Student: What is the target, and where does the binder sit?

Tutor: It is a nuclear transport factor 2 family protein from Desulfobacterales. A helical, 76-residue minibinder lies across a site made of a helical stretch and neighbouring strands and loops.

Student: Here is the target sequence: MKPDLRPLRIGLKYCGGCRPNYDRVALARHIADRLGPGTVFESPRGADLDLVVAIHGCPTACADLSDCRAPTVLSVTGIAEAERVIARILTLTARKESDMQLSREAILKALDTWNDAWARYDLDGVMALMHDDVVFENWTGGRALGKAALAEAWRAWFAGGGFRFLQEELFVDETAQKVLFRWVLEWPCPTKGHEGRLERRKGVDVMHLKDGKIINKLTFSQTTVEIDGQRHAMRL

And the starting binder: MIVDEFLALSDEEQDEVEEQMEEVLKEMRRRLAKAKASDGPNKEFIVDEIQGMTEDMEYRIFSFAKHREQNKQLKD

Modelled complex:
């Protein structure tokens, strides 16, 4: 098992026991054992679950499922249904491995490497985390389609240097493979009357991952910047 | 490099920085001309990005030279 791939997150919900000879806990344990060591069921109310397994206490599948937030709920009323649920979960696991969906820790490590490349003006290192089909949207509204176009647009900028991105805050949605990245840009101010002074600009990237790479990079900036420590309104 | 850092450098270091910025500007202008002559769905994006970077570098070079001259007069 590759430690960089994210685990499937499975909620477990029980219906009340209608049948005294039906051991729902043993059935849940059977499912977990079949899925592999280390499988841990979570609360069915979790926001970031891939699925919920609902183990009903009777054949009529009477459990109230309204508190399940996962995109898929799989109901089990007996051992035959448990086998179908096991097979479906194993298929989803294989698909996630095929899609190279990264764990939260692997995303953080990849972004650390990426930030180091930015700091060294290593354009190839920055592009290594970009998906070939990346869509980049700059805070000005300009859009690039594809990694090659983005690299060409940035080549001279990286050669000139003088900019520095600082990570302020990072939010990771592991299940959705999405990142919100708050940053500060420090660079020589380009604004007439202030050229070459220290500008600090705050912004955020919304980034989507596919195949372990950035497939969307949507960039936003505050309209007010600091120039030599003084706040200035940025012209749009 | 911001202008205050540039002004703190020796004359020889300032000469080197200005030469480096001029070489980068030359490359930016070459890539801008290539982008303007190109075809494709990304032409507008590439031209706009390189145009902006080129203008920023032109203004930076002008600003550094202006402050350098003013700084020499104040020190003398």
């Amino acid at each position: 098992m590759k430690p960089d791939l994210r685990p499937l997150r499975i909620g477990l919900k029980y219906c009340g026991g209608c049948r005294p000879n039906y051991d729902r806990v043993a059935l849940a344990r059977h499912i977990a054992d079949r899925l592999g060591p280390g499988t841990v069921f979570e609360s069915p109310r979790g926001a970031d679950l891939d699925l919920v397994v609902a183990i009903h206490g009777c054949p009529t599948a009477c459990a109230d499922l309204s508190d399940c937030r996962a995109p898929t709920v799989l109901s089990v009323t007996g051992i035959a249904e448990a086998e179908r649920v096991i097979a479906r979960i194993l298929t989803l696991t294989a698909r996630k491995e095929s899609d190279m969906q990264l764990s939260r820790e692997a995303i953080l490590k990849a972004l650390d490497t990426w930030n180091d490349a930015w700091a060294r003006y290593d354009l190839d290192g920055v592009m290594a985390l970009m998906h070939d089909d990346v869509v980049f949207e700059n805070w000005t509204g300009g859009r690039a389609l594809g990694k090659a176009a983005l690299a060409e647009a940035w080549r001279a900028w990286f050669a000139g240097g003088g900019f520095r991105f600082l990570q302020e805050e990072l939010f990771v949605d592991e299940t959705a493979q999405k990142v919100l990245f708050r940053w500060v840009l420090e660079w020589p101010c380009p604004t007439k009357g202030h050229e070459g002074r220290l500008e600090r600009r705050k912004g955020v990237d919304v980034m989507h991952l596919k195949d372990g790479k950035i497939i969307n990079k949507l960039t936003f900036s505050q309209t007010t910047v600091e120039i030599d420590g003084q706040r200035h309104a940025m012209r749009l | 490099m911001i202008v205050d850092e540039f002004l703190a450098l020796s004359d020889e270091e300032q000469d080197e920085v200005e030469e480096q910025m001029e070489e980068v500007l030359k490359e930016m202008r070459r890539r801008l001309a290539k982008a303007k002559a190109s075809d494709g769905p990304n032409k507008e994006f590439i031209v706009d990005e390189i145009q902006g970077m080129t203008e920023d570098m032109e203004y930076r070079i002008f600003s550094f030279a202006k402050h350098r001259e003013q700084n020499k007069q104040l020190k003398d």

How are the designs judged?

Tutor: Every structure and binding outcome here is computed, not measured. Each design is compared with the parent sequence, the best one so far. Swaps are always in the binder, and residues numbered above 100 belong to the target.

Student: What does M53F do?

Tutor: Predicted affinity is higher. In helix 3, both methionine and phenylalanine rest against target W154 and W157, and binder I46 now also reaches A153. An aromatic ring probably fits the tryptophans better than a flexible chain does. F53 joins the parent sequence.

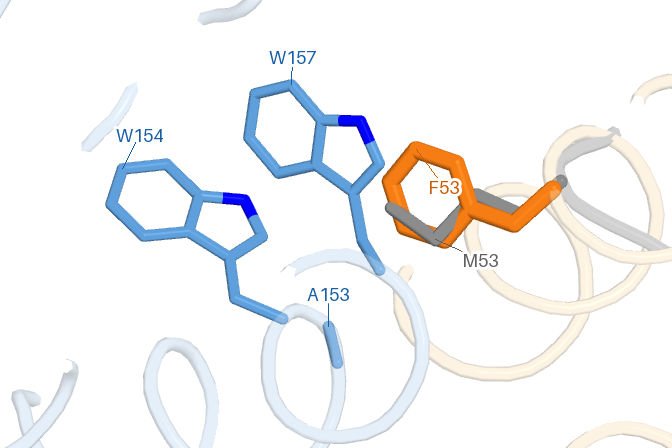
M53F beside target A153, W154 and W157, with the old side chain gray, the new one orange and target residues blue. Only one of the repeated predictions is pictured each time, with dashes for its possible hydrogen bonds; the description keeps to bonds found in a majority of the models.

Student: And E49R?

Tutor: It lowers predicted affinity. This helix 3 position keeps touching target A153 but loses its hydrogen bond to N138. Binder V24, F45 and F53 also lose contact with G160, L150 and W154, respectively, suggesting that the long, positive arginine unsettles the wider fit. E49 stays.

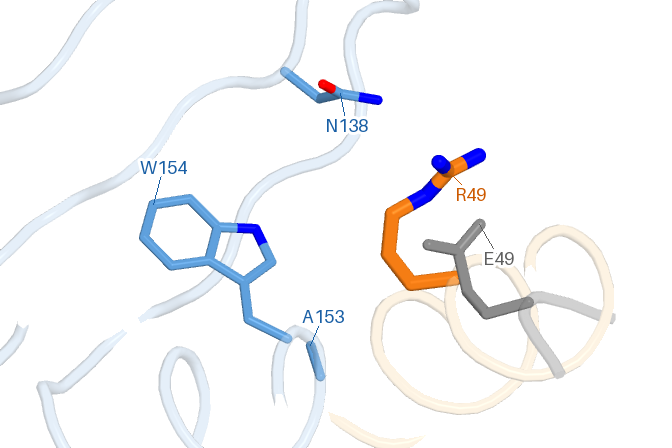
E49R with target N138, A153 and W154.

Student: What about V3S, R31K and M57Q together?

Tutor: Predicted affinity is much lower, and the design is set aside. In the parent sequence, V3 makes a backbone hydrogen bond with target G196, R31 forms a salt bridge with E152, and M57 lies against G160. The variant cannot be placed reliably, so its contacts offer no explanation.

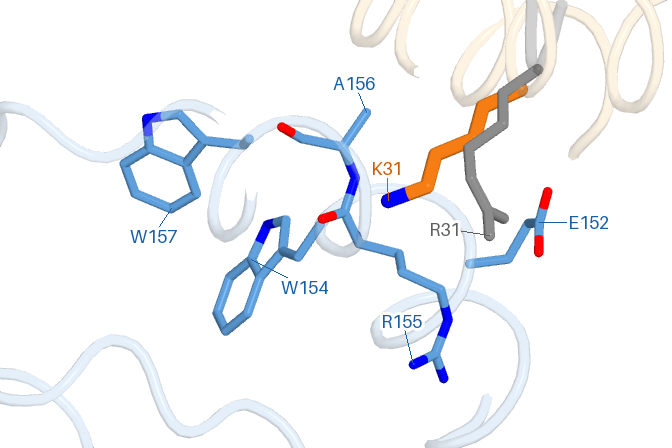
R31K, with the variant laid onto the earlier design's pose, near target E152, R155 and A156.

Student: How do Y59D, F64Y and H67Y fare?

Tutor: This design has higher predicted affinity. Along helix 3, position 59 trades packing against target E195 for a salt bridge with K192, although the aspartate remains near the negative E195. Y64 settles against G196, which phenylalanine only grazed, and position 67 shifts a faint contact from R197 to E195. The gains apparently outweigh some costs: binder D4 nears the like-charged D228, F53 leaves W154, and S63 loses its bond to the E195 backbone. All three swaps carry forward, with no way to divide the credit.

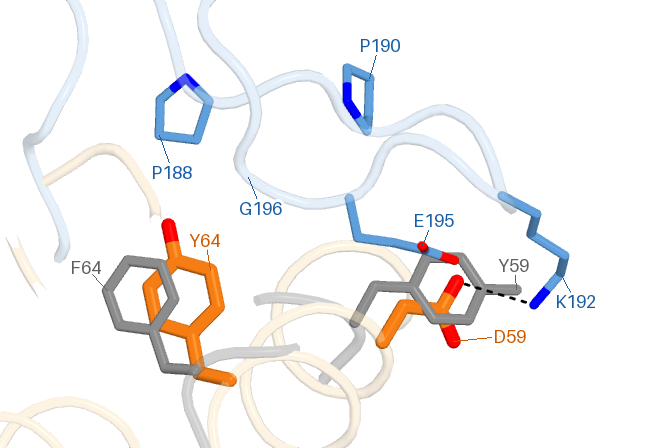
Y59D and F64Y with target K192, E195 and G196.

Student: What happens with R31K, F45H and S63N?

Tutor: Predicted affinity falls a long way, so none is kept. The parent's F45, in helix 3, nestles among target F136, G142, R143, A144, L150 and A153, while R31 pairs with E152 and S63 hydrogen-bonds to E195. A more polar histidine may suit that largely nonpolar patch poorly. But there is no trustworthy pose to inspect, and R31K was also in the earlier design that could not be placed.

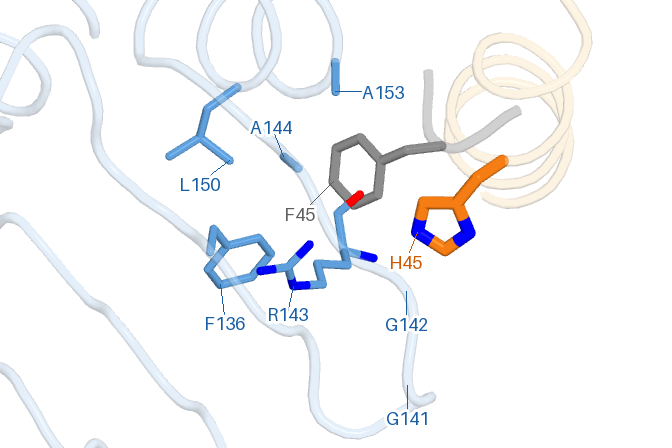
F45H, with the variant overlaid on the earlier design's pose, among target F136, A144, L150 and A153.

Student: And N42R, F53N and D59N?

Tutor: Much lower predicted affinity rules this design out. In the binder's loop, R42 preserves the asparagine's hydrogen bond to the target L145 backbone and its packing with L145 and A149. N53 still meets W157, but with a small polar amide in place of a ring, and neutral N59 gives up the K192 salt bridge. Those two changes are plausible causes, though neither is isolated.

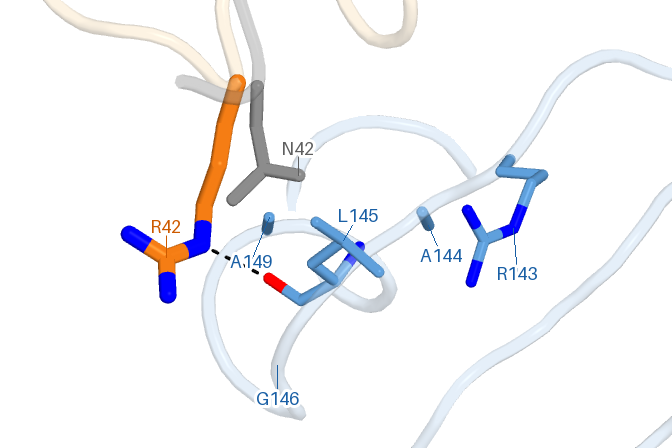
N42R beside target A144, L145 and A149.

Student: What does F53E do alone?

Tutor: Predicted affinity is lower. Either side chain touches target W157, so the difference probably lies in chemistry: a carboxylate is costly to pull from water against a tryptophan. The parent sequence keeps F53.

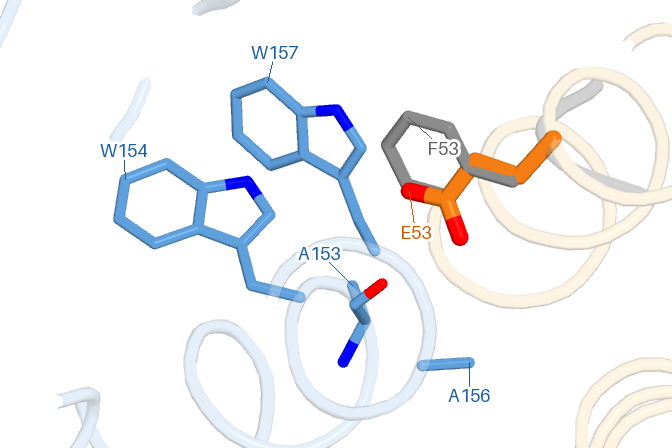
F53E with target A153, W154, A156 and W157.

Student: How about M28Q with N42D?

Tutor: The pair lowers predicted affinity and is dropped. Q28, in helix 2, stays against target A156 and adds a hydrogen bond to its backbone, while binder I50 and F53 also reach A156. D42, however, retains only A149, losing both the bond and the packing with L145. That loss may outweigh the additions.

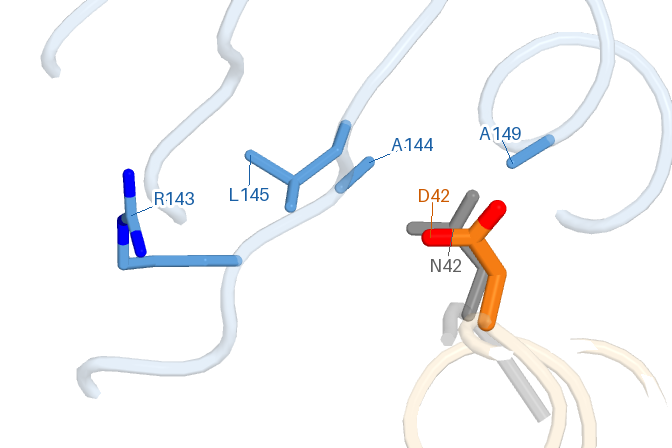
N42D near target R143, A144, L145 and A149.

Student: What comes of N42H, I46F and E49D?

Tutor: Predicted affinity is far lower. H42 still touches target L145 but no longer bonds to its backbone, and the shorter D49 loses the N138 bond. In helix 3, F46 keeps A149 and exchanges E152 for A153, while binder F45 loses F136 and A153. The added ring may crowd its neighbour, though the swaps cannot be separated. The parent sequence stands.

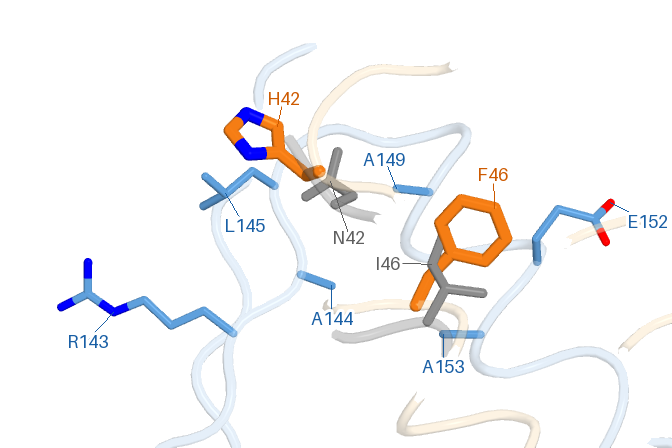
I46F and N42H with target L145, A149, E152 and A153.

Student: And S63N by itself?

Tutor: Predicted affinity is about the same, and S63 stays. Asparagine remains against target E195 without the serine's hydrogen bond, so that bond seems dispensable. This also points toward R31K, F45H or both in the earlier design containing S63N.

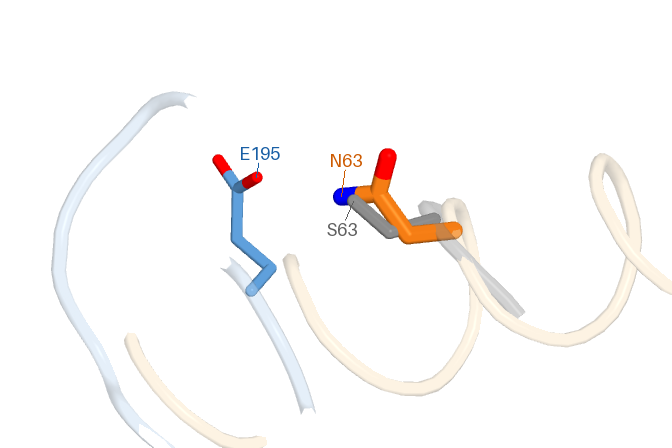
S63N beside target E195.

Student: What about R31E, F45M and F53I?

Tutor: They give much lower predicted affinity and are not kept. In helix 2, E31 replaces the salt bridge to target E152 with one to R155. M45 holds on to G142, R143 and A144 but loses F136, L150 and A153, and I53 still meets W157. Removing both aromatic rings plausibly costs more than the new charge pairing can repay.

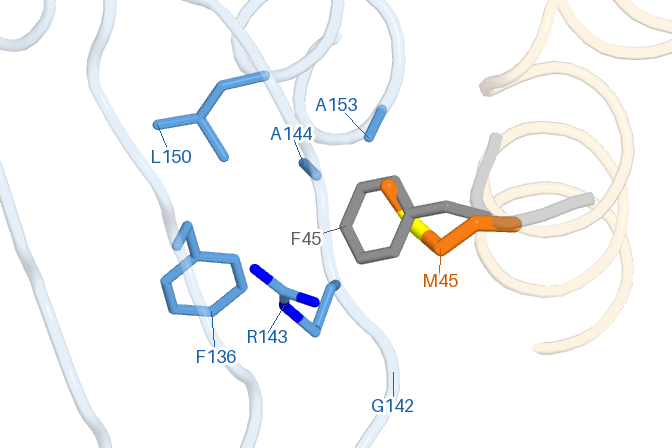
F45M among target F136, G142, R143, A144, L150 and A153.

Student: What does S63R do?

Tutor: It leaves predicted affinity essentially unchanged. The hydrogen bond to target E195 becomes a salt bridge, and the packing persists. Competition from water may leave that pairing worth little. The parent sequence retains serine.

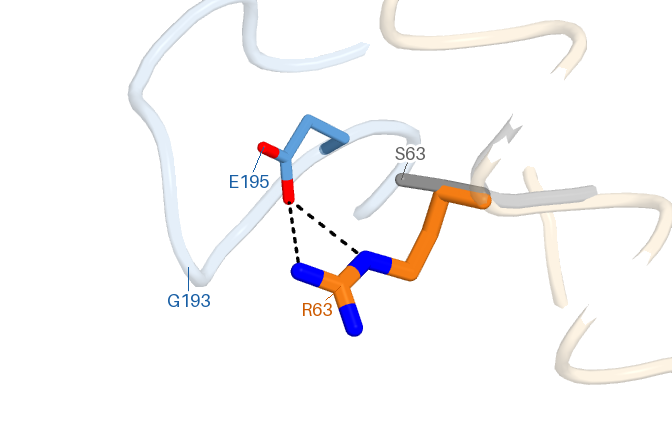
S63R with target G193 and E195.

Student: And E49S, D56A and S63A?

Tutor: Predicted affinity hardly moves, so the parent sequence remains. S49 loses the bond to target N138 and only brushes A153, A56 largely withdraws from P190, and A63 touches E195 without a hydrogen bond. Unless effects cancel, these contacts matter little. E49R therefore probably suffers from the arginine's bulk or charge more than from the missing bond.

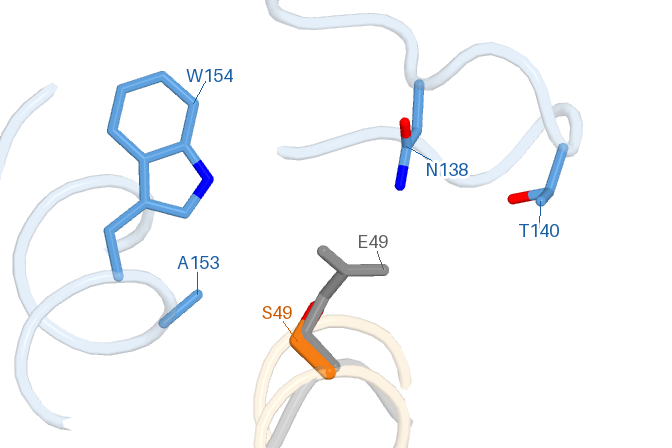
E49S near target N138, T140, A153 and W154.

Student: How do M1Y, N42M and D56L turn out?

Tutor: Predicted affinity is sharply lower, and they are discarded. Position 1 only skims target G162 and P188 either way, and position 56 stays on P190. M42 adds contact with A144, but its side chain cannot donate the hydrogen bond to the L145 backbone. Binder F45 also loses F136 and G142, and E49 its N138 bond. A disturbance around positions 42 and 45 is a reasonable guess.

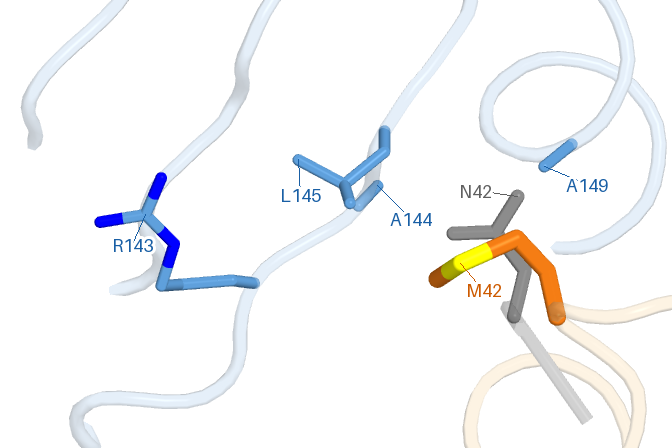
N42M beside target R143, A144, L145 and A149.

Student: What about R31D with I46V?

Tutor: Predicted affinity is higher, and both enter the parent sequence. R31 paired with target E152 but sat near the positive R155, whereas D31 forms a salt bridge with R155. The smaller V46 keeps A149 and E152 and adds A153. Binder F53 regains W154, while F45 lets go of A153. Relief of repulsion and a closer fit may both contribute.

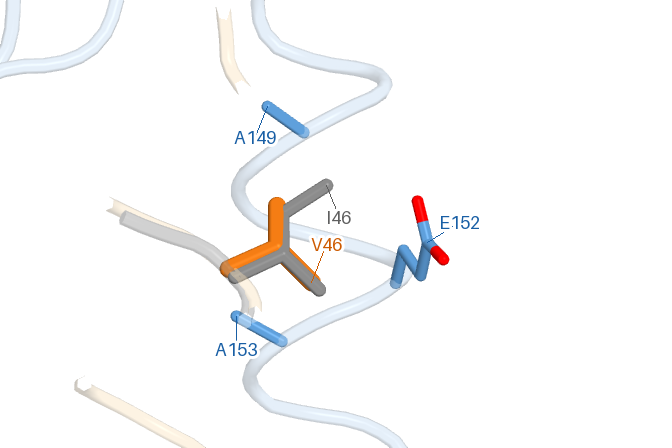
I46V with target A149, E152 and A153.

Student: Which design is best overall?

Tutor: That one, with predicted affinity far higher than at the start and a confidently modelled interface. It carries R31D, I46V, M53F, Y59D, F64Y and H67Y: MIVDEFLALSDEEQDEVEEQMEEVLKEMRRDLAKAKASDGPNKEFVVDEIQGFTEDMEDRIFSYAKYREQNKQLKD

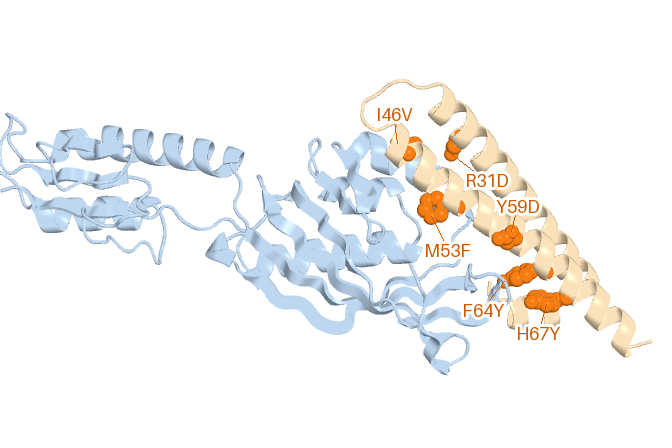
The whole final complex, with the target pale blue, the binder pale orange and side chains that differ from the start as orange spheres.

Student: So what does this target want from a binder?

Tutor: The predictions favor phenylalanine at binder position 53 against target W154 and W157, the preference best supported by single swaps. Combined swaps suggest keeping F45 against F136 and L150, and N42 bonded to the L145 backbone. The predictions also favor two sets of changes: an acidic D31 facing R155 together with a compact V46, and D59 together with Y64 and Y67. Position 63 is tolerant, and 49 and 56 appear to accept small side chains.

They disfavor glutamate at 53 and arginine at 49. Less certainly, they argue against other polar residues at 53, a bulky ring at 46, replacing F45, or any side chain at 42 that gives up the hydrogen bond to the target's backbone.